The target is a TNase-like domain-containing protein from Alphaproteobacteria.

Target sequence: MFSSLILLAAASQCVAYVHDGDTLKRCDGQRLRLALIDAPEVAGSPSCQPRKRTTHWCDNAKGQAAKAALQRFMASGPVTIKYIGQQDFYGRPLVKVIVDGKDAGDYLIARGLARRWAR

Starting minibinder: HVERAVEEAGDDPERLLRVLERYLENGGDRDGDLAFRIWERTIRAARQRYAELEEEARDGDDPEIERRILEVETVLATLEDNYPEYVERFNQ

Computed backbone of the complex, before any changes:
Amino acid sequence: MFSSLILLAAASQCVAYVHDGDTLKRCDGQRLRLALIDAPEVAGSPSCQPRKRTTHWCDNAKGQAAKAALQRFMASGPVTIKYIGQQDFYGRPLVKVIVDGKDAGDYLIARGLARRWAR
Amino acid sequence: HVERAVEEAGDDPERLLRVLERYLENGGDRDGDLAFRIWERTIRAARQRYAELEEEARDGDDPEIERRILEVETVLATLEDNYPEYVERFNQ
């Protein structure tokens, strides 16, 4: 349940939780994908199942650390979600997450918990 | 023949993926428009199913819905990983 004291924010700004190091879940259930970065996948991810040509970054320890780091970053100040108007392969809206003027993607990359990725 | 299988699969992402896989296993032209159209239909069906399941999951904690989400995520990951030339074409 989102507290409405941030009263002038659009419903599209209500984040329920961090799903993993590059994915958020809105209060309405919609998943959001952080633009232009790739975080490591945790064990059990469908992206890490053996396939003919998989090239996904699979690292359970770093994936858990990326999730925790994003959680802490988003708790550190006022969060703004900027929608860039595109979707990823899964159909999730691509976003940038800004906290206190700082970009979440840049924060994670600086800590070795994500890497640059062109969609 | 394959066109009937596509119609019978309807909007079921797992069935559509199997239709694509069988078409190519049986000598279908991987570089042809038909293979790409089946792949494209599969991604659209999977995205739609994913969005519907996420809507169903937002208010509750239902393991069956989570299992179905993992199933559709597996279809999407397969479409991305096993058909990178179609991903590239789709993004153009």

Every structure and every shift in binding below is a computed prediction, with no measurement to confirm it.

## Step 1: Y50K and E73Q

Together, Y50K and E73Q are expected to weaken the complex greatly. In the starting binder, Tyr50 on helix 3 hydrogen-bonds to the target's Arg31 and lies against Tyr90 and Arg92. Binder Glu73, on helix 4, forms a salt bridge with that same Arg31. The variant has no reliable bound model, but adding a positive charge and removing a negative one beside an arginine is plausibly unfavorable. The starting design remains the incumbent.

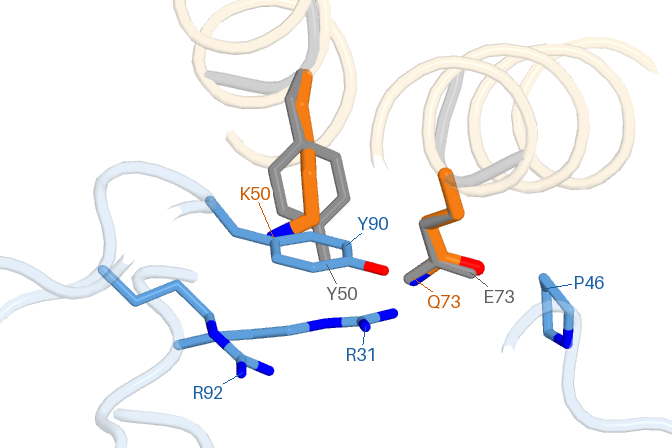
Y50K and E73Q laid onto the earlier pose, with old side chains in gray, new ones in orange, and target Arg31, Pro46, Tyr90 and Arg92 in blue. In every panel, a dashed line is a polar contact in that particular model; only those that persist from model to model count as bonds in the text.

## Step 2: Y50Q

Y50Q alone leaves the binder's predicted hold on the target far looser than the incumbent's. Glutamine can still form hydrogen bonds, but it lacks the broad ring that binder Tyr50 sets against target Arg31, Tyr90 and Arg92. Lost packing is the likely cost, although the variant cannot be placed well enough to check.

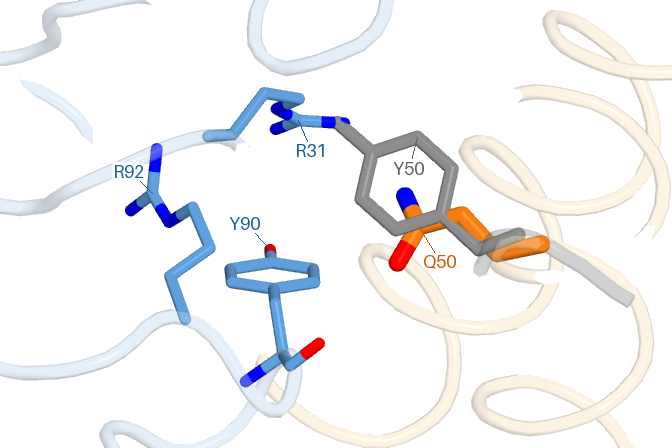
Y50Q with target Arg31, Tyr90 and Arg92.

## Step 3: T74V and T78D

The short version for T74V plus T78D: much worse predicted binding. On the binder's helix 4, Thr74 only grazes target Pro46 and Arg51, while Thr78 hydrogen-bonds to Arg51. An aspartate near that arginine sounds attractive, so the old contacts offer no clear explanation, and the new ones are uncertain. Either mutation could be responsible.

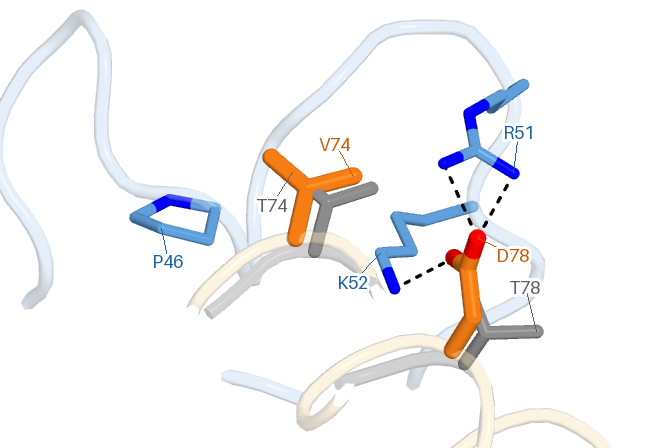
T74V and T78D beside target Pro46, Arg51 and Lys52.

## Step 4: A77E

For A77E, the computed verdict is strongly destabilizing for binding. Binder Ala77 sits on helix 4 in light contact with the target's Pro46, Ser47, Arg51 and Tyr90. No dependable pose emerges for the glutamate. My reading is that a space that suits a methyl group has little room for a longer, charged side chain.

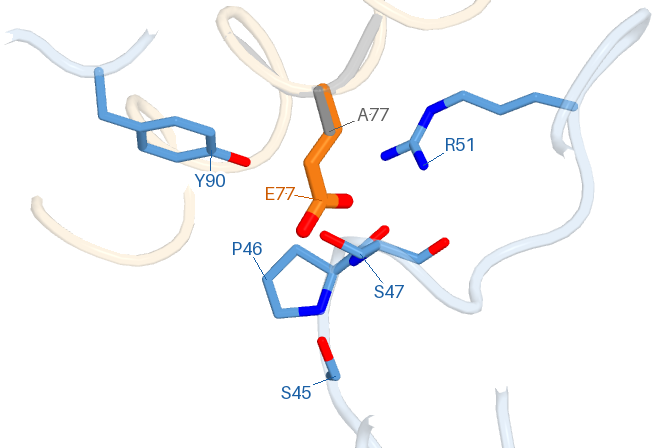
A77E laid onto the earlier pose, among target Ser45, Pro46, Ser47, Arg51 and Tyr90.

## Step 5: R47M and T74G

R47M with T74G is expected to weaken the complex severely. Binder Arg47, on helix 3, hydrogen-bonds to the backbone of target Asp88 and Phe89 and lies along Phe89, Tyr90 and Gly91. Methionine cannot donate those bonds, and glycine in place of binder Thr74 may destabilize helix 4. Both explanations are inferences, since the variant's placement is unresolved.

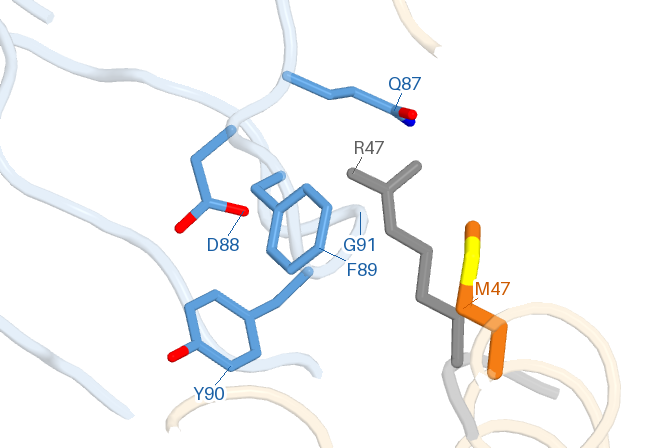
R47M beside the target stretch from Gln87 to Gly91.

## Step 6: E80R

E80R leaves the modelled hold on the target tighter than the incumbent's. Binder Glu80, on helix 4, simply rests against target Phe89. Arginine keeps that contact and adds hydrogen bonds to target Ser47, His56 and Tyr90, which apparently outweigh its closeness to the positive Arg53. Next door, binder Asp81 gains a backbone hydrogen bond with target Arg53 and loses its packing against Thr54. This variant becomes the incumbent.

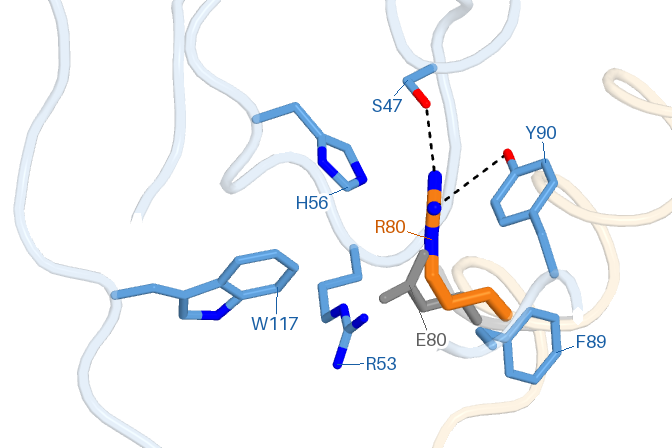
E80R with target Ser47, Arg53, His56, Phe89, Tyr90 and Trp117.

## Step 7: R47L and Y50Q

In short, R47L plus Y50Q is predicted to bind much worse. In the incumbent, binder Arg47 hydrogen-bonds to the backbone of target Phe89, binder Tyr50 bonds to target Arg31, and both touch target Tyr90. The variant yields no trustworthy pose. Y50Q is already costly alone in step 2, so this says little about the leucine.

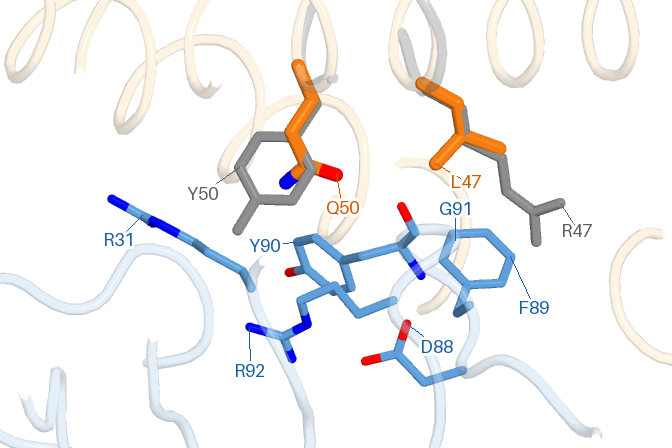
R47L and Y50Q laid onto the earlier pose, with target Arg31 and Asp88 through Arg92.

## Step 8: E73V and T74I

The predicted verdict on E73V with T74I is heavily destabilizing for binding. Binder Glu73 pairs with the charge of target Arg31 and leans on Tyr90, whereas binder Thr74 only brushes the target. The new contacts cannot be assigned, but valine cannot form a salt bridge. That loss is a reasonable suspect, though the bulkier isoleucine may contribute.

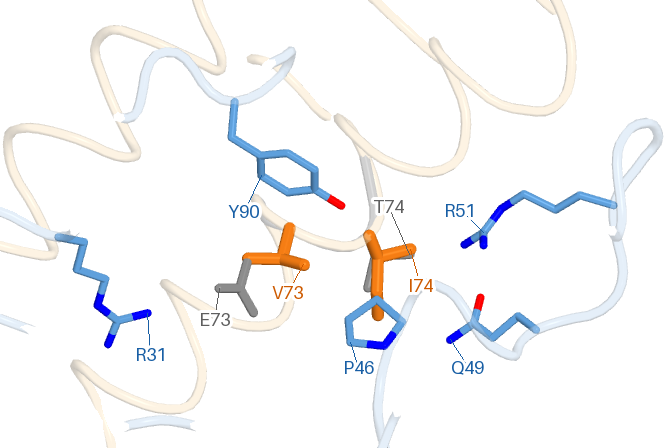
E73V and T74I laid onto the earlier pose, with target Arg31, Pro46, Gln49, Arg51 and Tyr90.

## Step 9: D59A

D59A is expected to weaken the complex. Asp59 lies in the binder loop between helices 3 and 4, at the very edge of contact with target Ala16 and Tyr17, and alanine makes no consistent contact at all. So small a difference does not explain the drop, and the E80R design stays the incumbent.

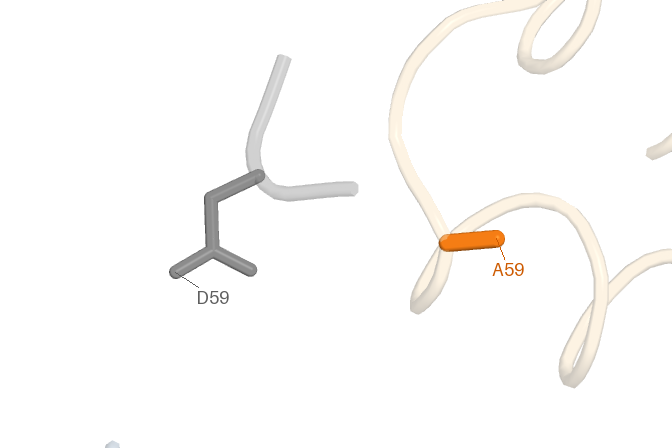
D59A with the old binder laid onto the new pose and no target residue near enough to draw.

## Step 10: R58G and R80E

R58G with R80E leaves the predicted hold tighter than the incumbent's. Binder Arg58 has no stable partner in the incumbent, but the Gly58 backbone hydrogen-bonds to target Lys25 and Gly29, and binder Asp59 now pairs backbone to backbone with target Cys27. Binder Glu54 trades its salt bridge with target Arg31 for hydrogen bonds to Gln30 and the Arg31 backbone, while binder Tyr50 loses its bond to Arg31.

R80E gives up the arginine's hydrogen bonds from step 6, so this new incumbent differs from the start only by R58G. That isolates glycine as the gain over the start, probably because its flexibility lets the loop settle against the target's strands.

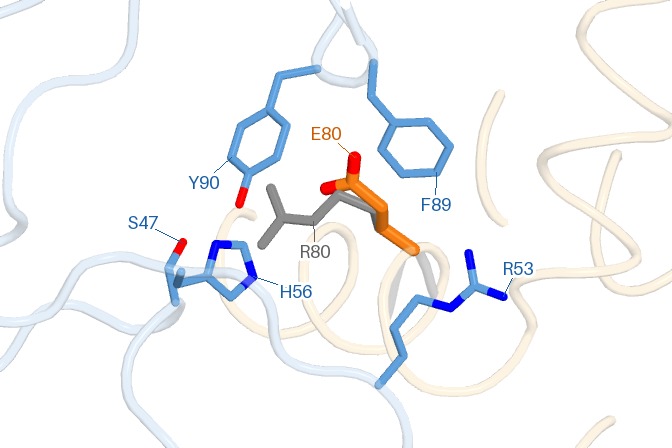
R80E with target Ser47, Arg53, His56, Phe89 and Tyr90.

## Step 11: G58R and V87E

The short version for G58R plus V87E: far worse binding is expected. With arginine back, the binder loop loses its backbone bonds to target Lys25, Cys27 and Gly29, although binder Tyr50 and Glu54 recover their earlier links to target Arg31. On helix 5, binder Glu87 touches target Phe89 as valine did, but brings a charge to an aromatic surface. The loop change fits step 10, and the glutamate may add to the cost.

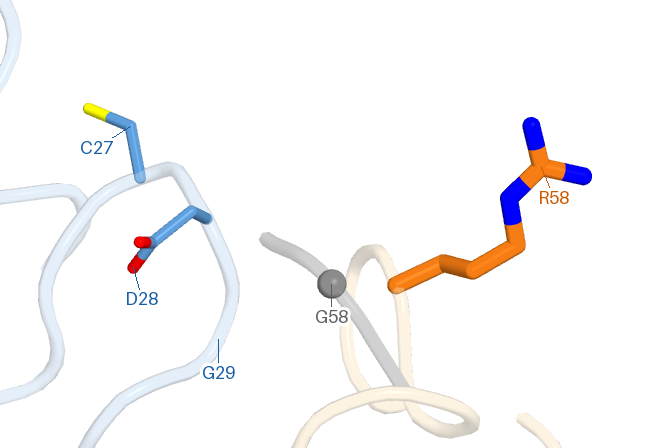
G58R beside target Cys27, Asp28 and Gly29.

## Step 12: E66L and L79F

For E66L with L79F, the modelled verdict is sharply destabilizing for binding. On the binder's helix 4, Glu66 forms salt bridges with target Lys25 and Arg31, and Leu79 nestles against target Phe89. Leucine at 66 forfeits the charge pairing, and phenylalanine at 79 may crowd the target's ring. With the mutations combined and no credible pose, I cannot separate the two.

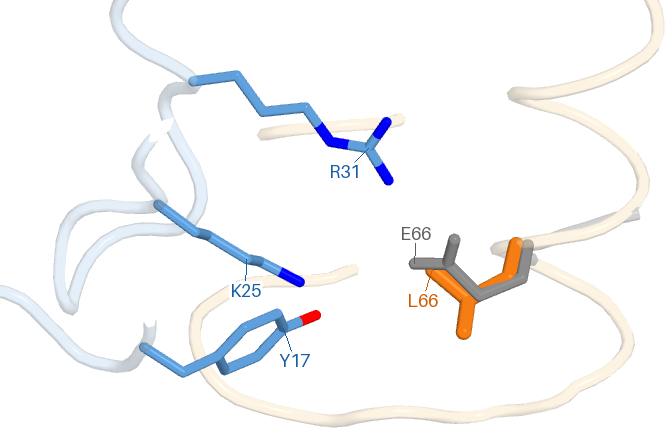
E66L laid onto the earlier pose, with target Tyr17, Lys25 and Arg31.

## Step 13: R47L and P84Y

R47L with P84Y is expected to weaken the complex substantially. Leucine cannot reproduce the bonds from binder Arg47 to the backbone of target Asp88 and Phe89. Binder Pro84, on helix 5, touches target Arg53, and tyrosine would change both bulk and backbone freedom there. The bound arrangement is uncertain. As in steps 5 and 7, losing Arg47 accompanies a large drop, but a second mutation clouds the cause.

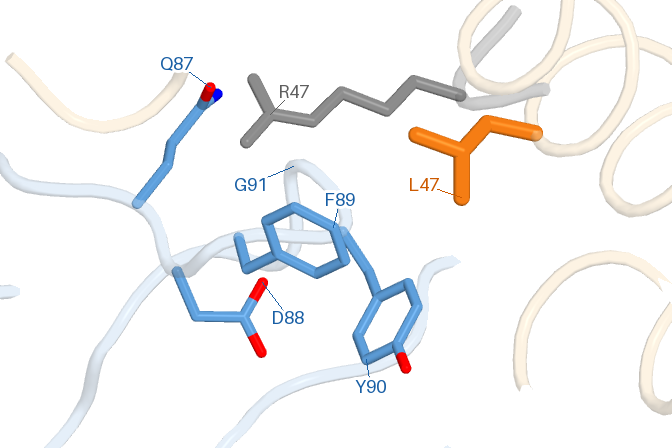
R47L alongside target Gln87, Asp88, Phe89, Tyr90 and Gly91.

## Step 14: Y50Q and E80D

Y50Q with E80D leaves the computed hold much looser than the incumbent's, with no well-defined pose. Binder Tyr50 no longer bonds to target Arg31 in this background but still lies against Tyr90 and Arg92, which fits the idea that its ring matters. Shortening binder Glu80 could also reduce contact with target Phe89.

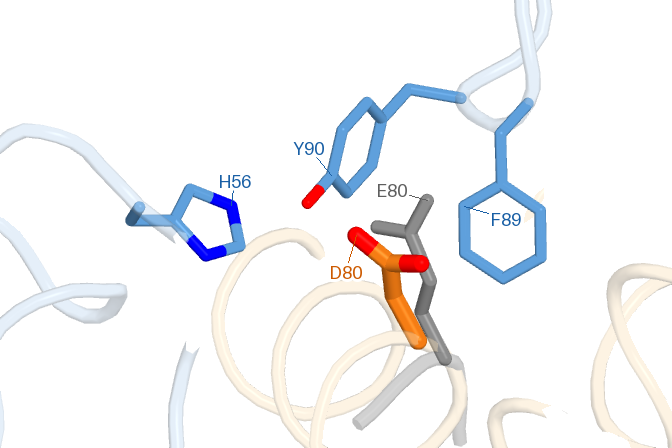
E80D with target His56, Phe89 and Tyr90.

## Step 15: R30M and N82E

In brief, R30M plus N82E is predicted to bind better. Arg30, in a binder loop, sits near the like charge of target Lys52, whereas neutral methionine just skims it. On helix 4, binder Glu82 keeps the asparagine's hydrogen bond to the Lys52 backbone and adds packing against target Arg51.

Elsewhere, binder Glu85 gains a salt bridge to target Lys52 and binder Gly60 a backbone bond to target Tyr17, while binder Asp81 loses its salt bridge to target Arg51. Both mutations make the binder less positive near a basic loop, which may explain their joint benefit. They join R58G in the new incumbent.

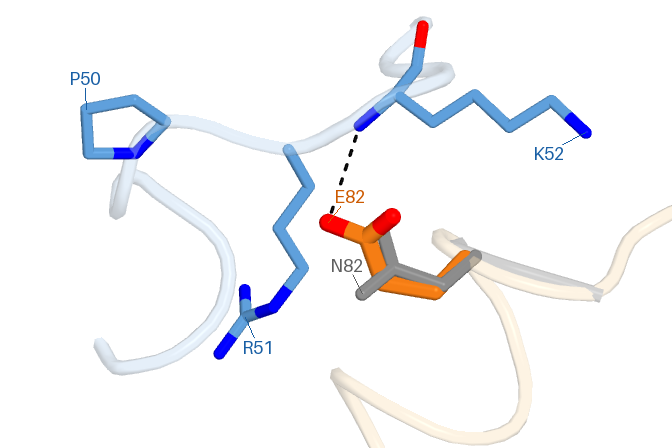
N82E beside target Pro50, Arg51 and Lys52.

## Step 16: I43V and E54Q

The computed verdict on I43V with E54Q is roughly neutral for binding. On the binder's helix 3, Val43 still reaches target Phe89, and Gln54 keeps the hydrogen bonds to target Gln30 and the Arg31 backbone. Position 54 thus seems to need hydrogen bonding more than charge in this background. Other contacts come and go, and neither mutation is carried forward.

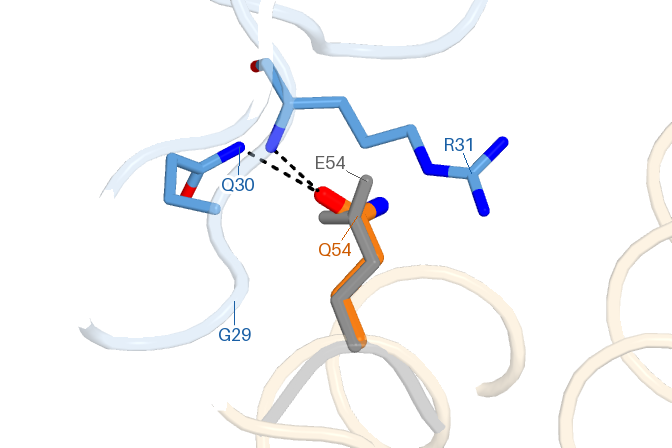
E54Q with target Gly29, Gln30 and Arg31.

## Step 17: L79H and D81A

L79H with D81A is expected to weaken the complex greatly. Binder His79 hardly reaches target Phe89, where leucine sits snugly. Binder Asp81 lies against target Arg51, Arg53 and His56, hydrogen-bonding to His56 and the Arg53 backbone, while alanine manages only a backbone bond to Thr54. The binder's distant loop also loses bonds to target Cys27 and Tyr17. Both mutations remove contacts, so either may be to blame.

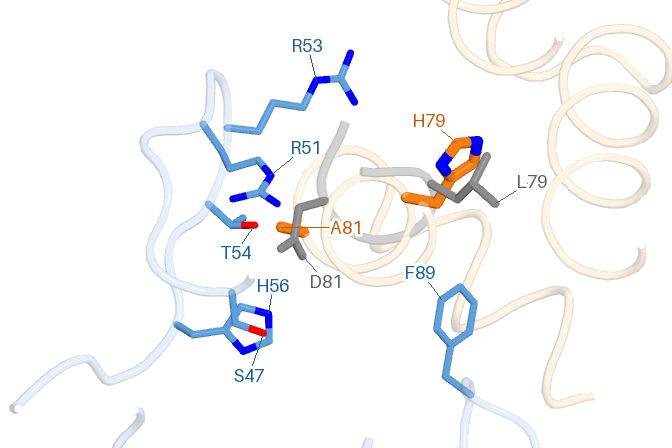
L79H and D81A with target Ser47, Arg51, Arg53, Thr54, His56 and Phe89.

## Step 18: D81F

D81F leaves the predicted hold far looser than the incumbent's. Binder Phe81 does find contacts, lying against target Ser47, Thr54 and His56 and bonding to Thr54 through its backbone. However, the aspartate's bonds to target His56 and Arg53 disappear, as does the salt bridge from binder Glu85 to target Lys52. This basic loop appears to prefer a small acid to an aromatic ring, and the incumbent stands.

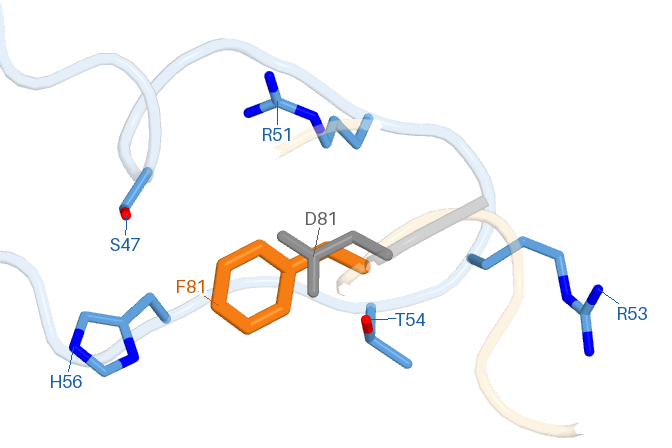
D81F among target Ser47, Arg51, Arg53, Thr54 and His56.

## The best design and what the predictions favor

The best of the series is the step 15 variant, which carries R30M, R58G and N82E. Its interface is modelled with confidence, and it is predicted to bind far better than the start.

Final sequence: HVERAVEEAGDDPERLLRVLERYLENGGDMDGDLAFRIWERTIRAARQRYAELEEEAGDGDDPEIERRILEVETVLATLEDEYPEYVERFNQ

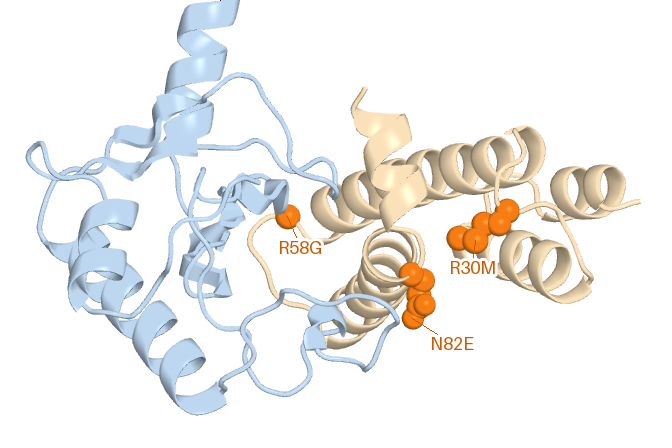
The whole final complex, with the target in pale blue, the binder in pale orange and side chains that differ from the start as orange spheres.

Around the target's Phe89 and Tyr90, the predictions favor a largely hydrophobic cradle, supplied here by binder Trp39, Ile43, Leu76, Leu79 and Val87, with valine tolerated at 43. They also favor an aromatic Tyr50 and a small Ala77, each supported by a single mutation. Binder Arg47, which bonds to the target backbone, looks worth keeping, though it is only tested alongside other changes.

The target's basic patches mostly favor well-placed acids: binder Glu66 and Glu73 at the Lys25 and Arg31 patch, and binder Asp81, Glu82 and Glu85 along the loop from Arg51 to His56. Between helices 3 and 4, glycine at binder position 58 is favored, apparently because it allows backbone pairing with the target.

The changes to avoid, on these predictions, are removing the ring at binder position 50, putting a long charged side chain at 77, and replacing Asp59 or Asp81 with a nonpolar residue. Charge alone is an unreliable guide: A77E fares badly near target Arg51, while E80R improves predicted binding despite nearby Arg53, so check each side chain's room and hydrogen-bonding partners too.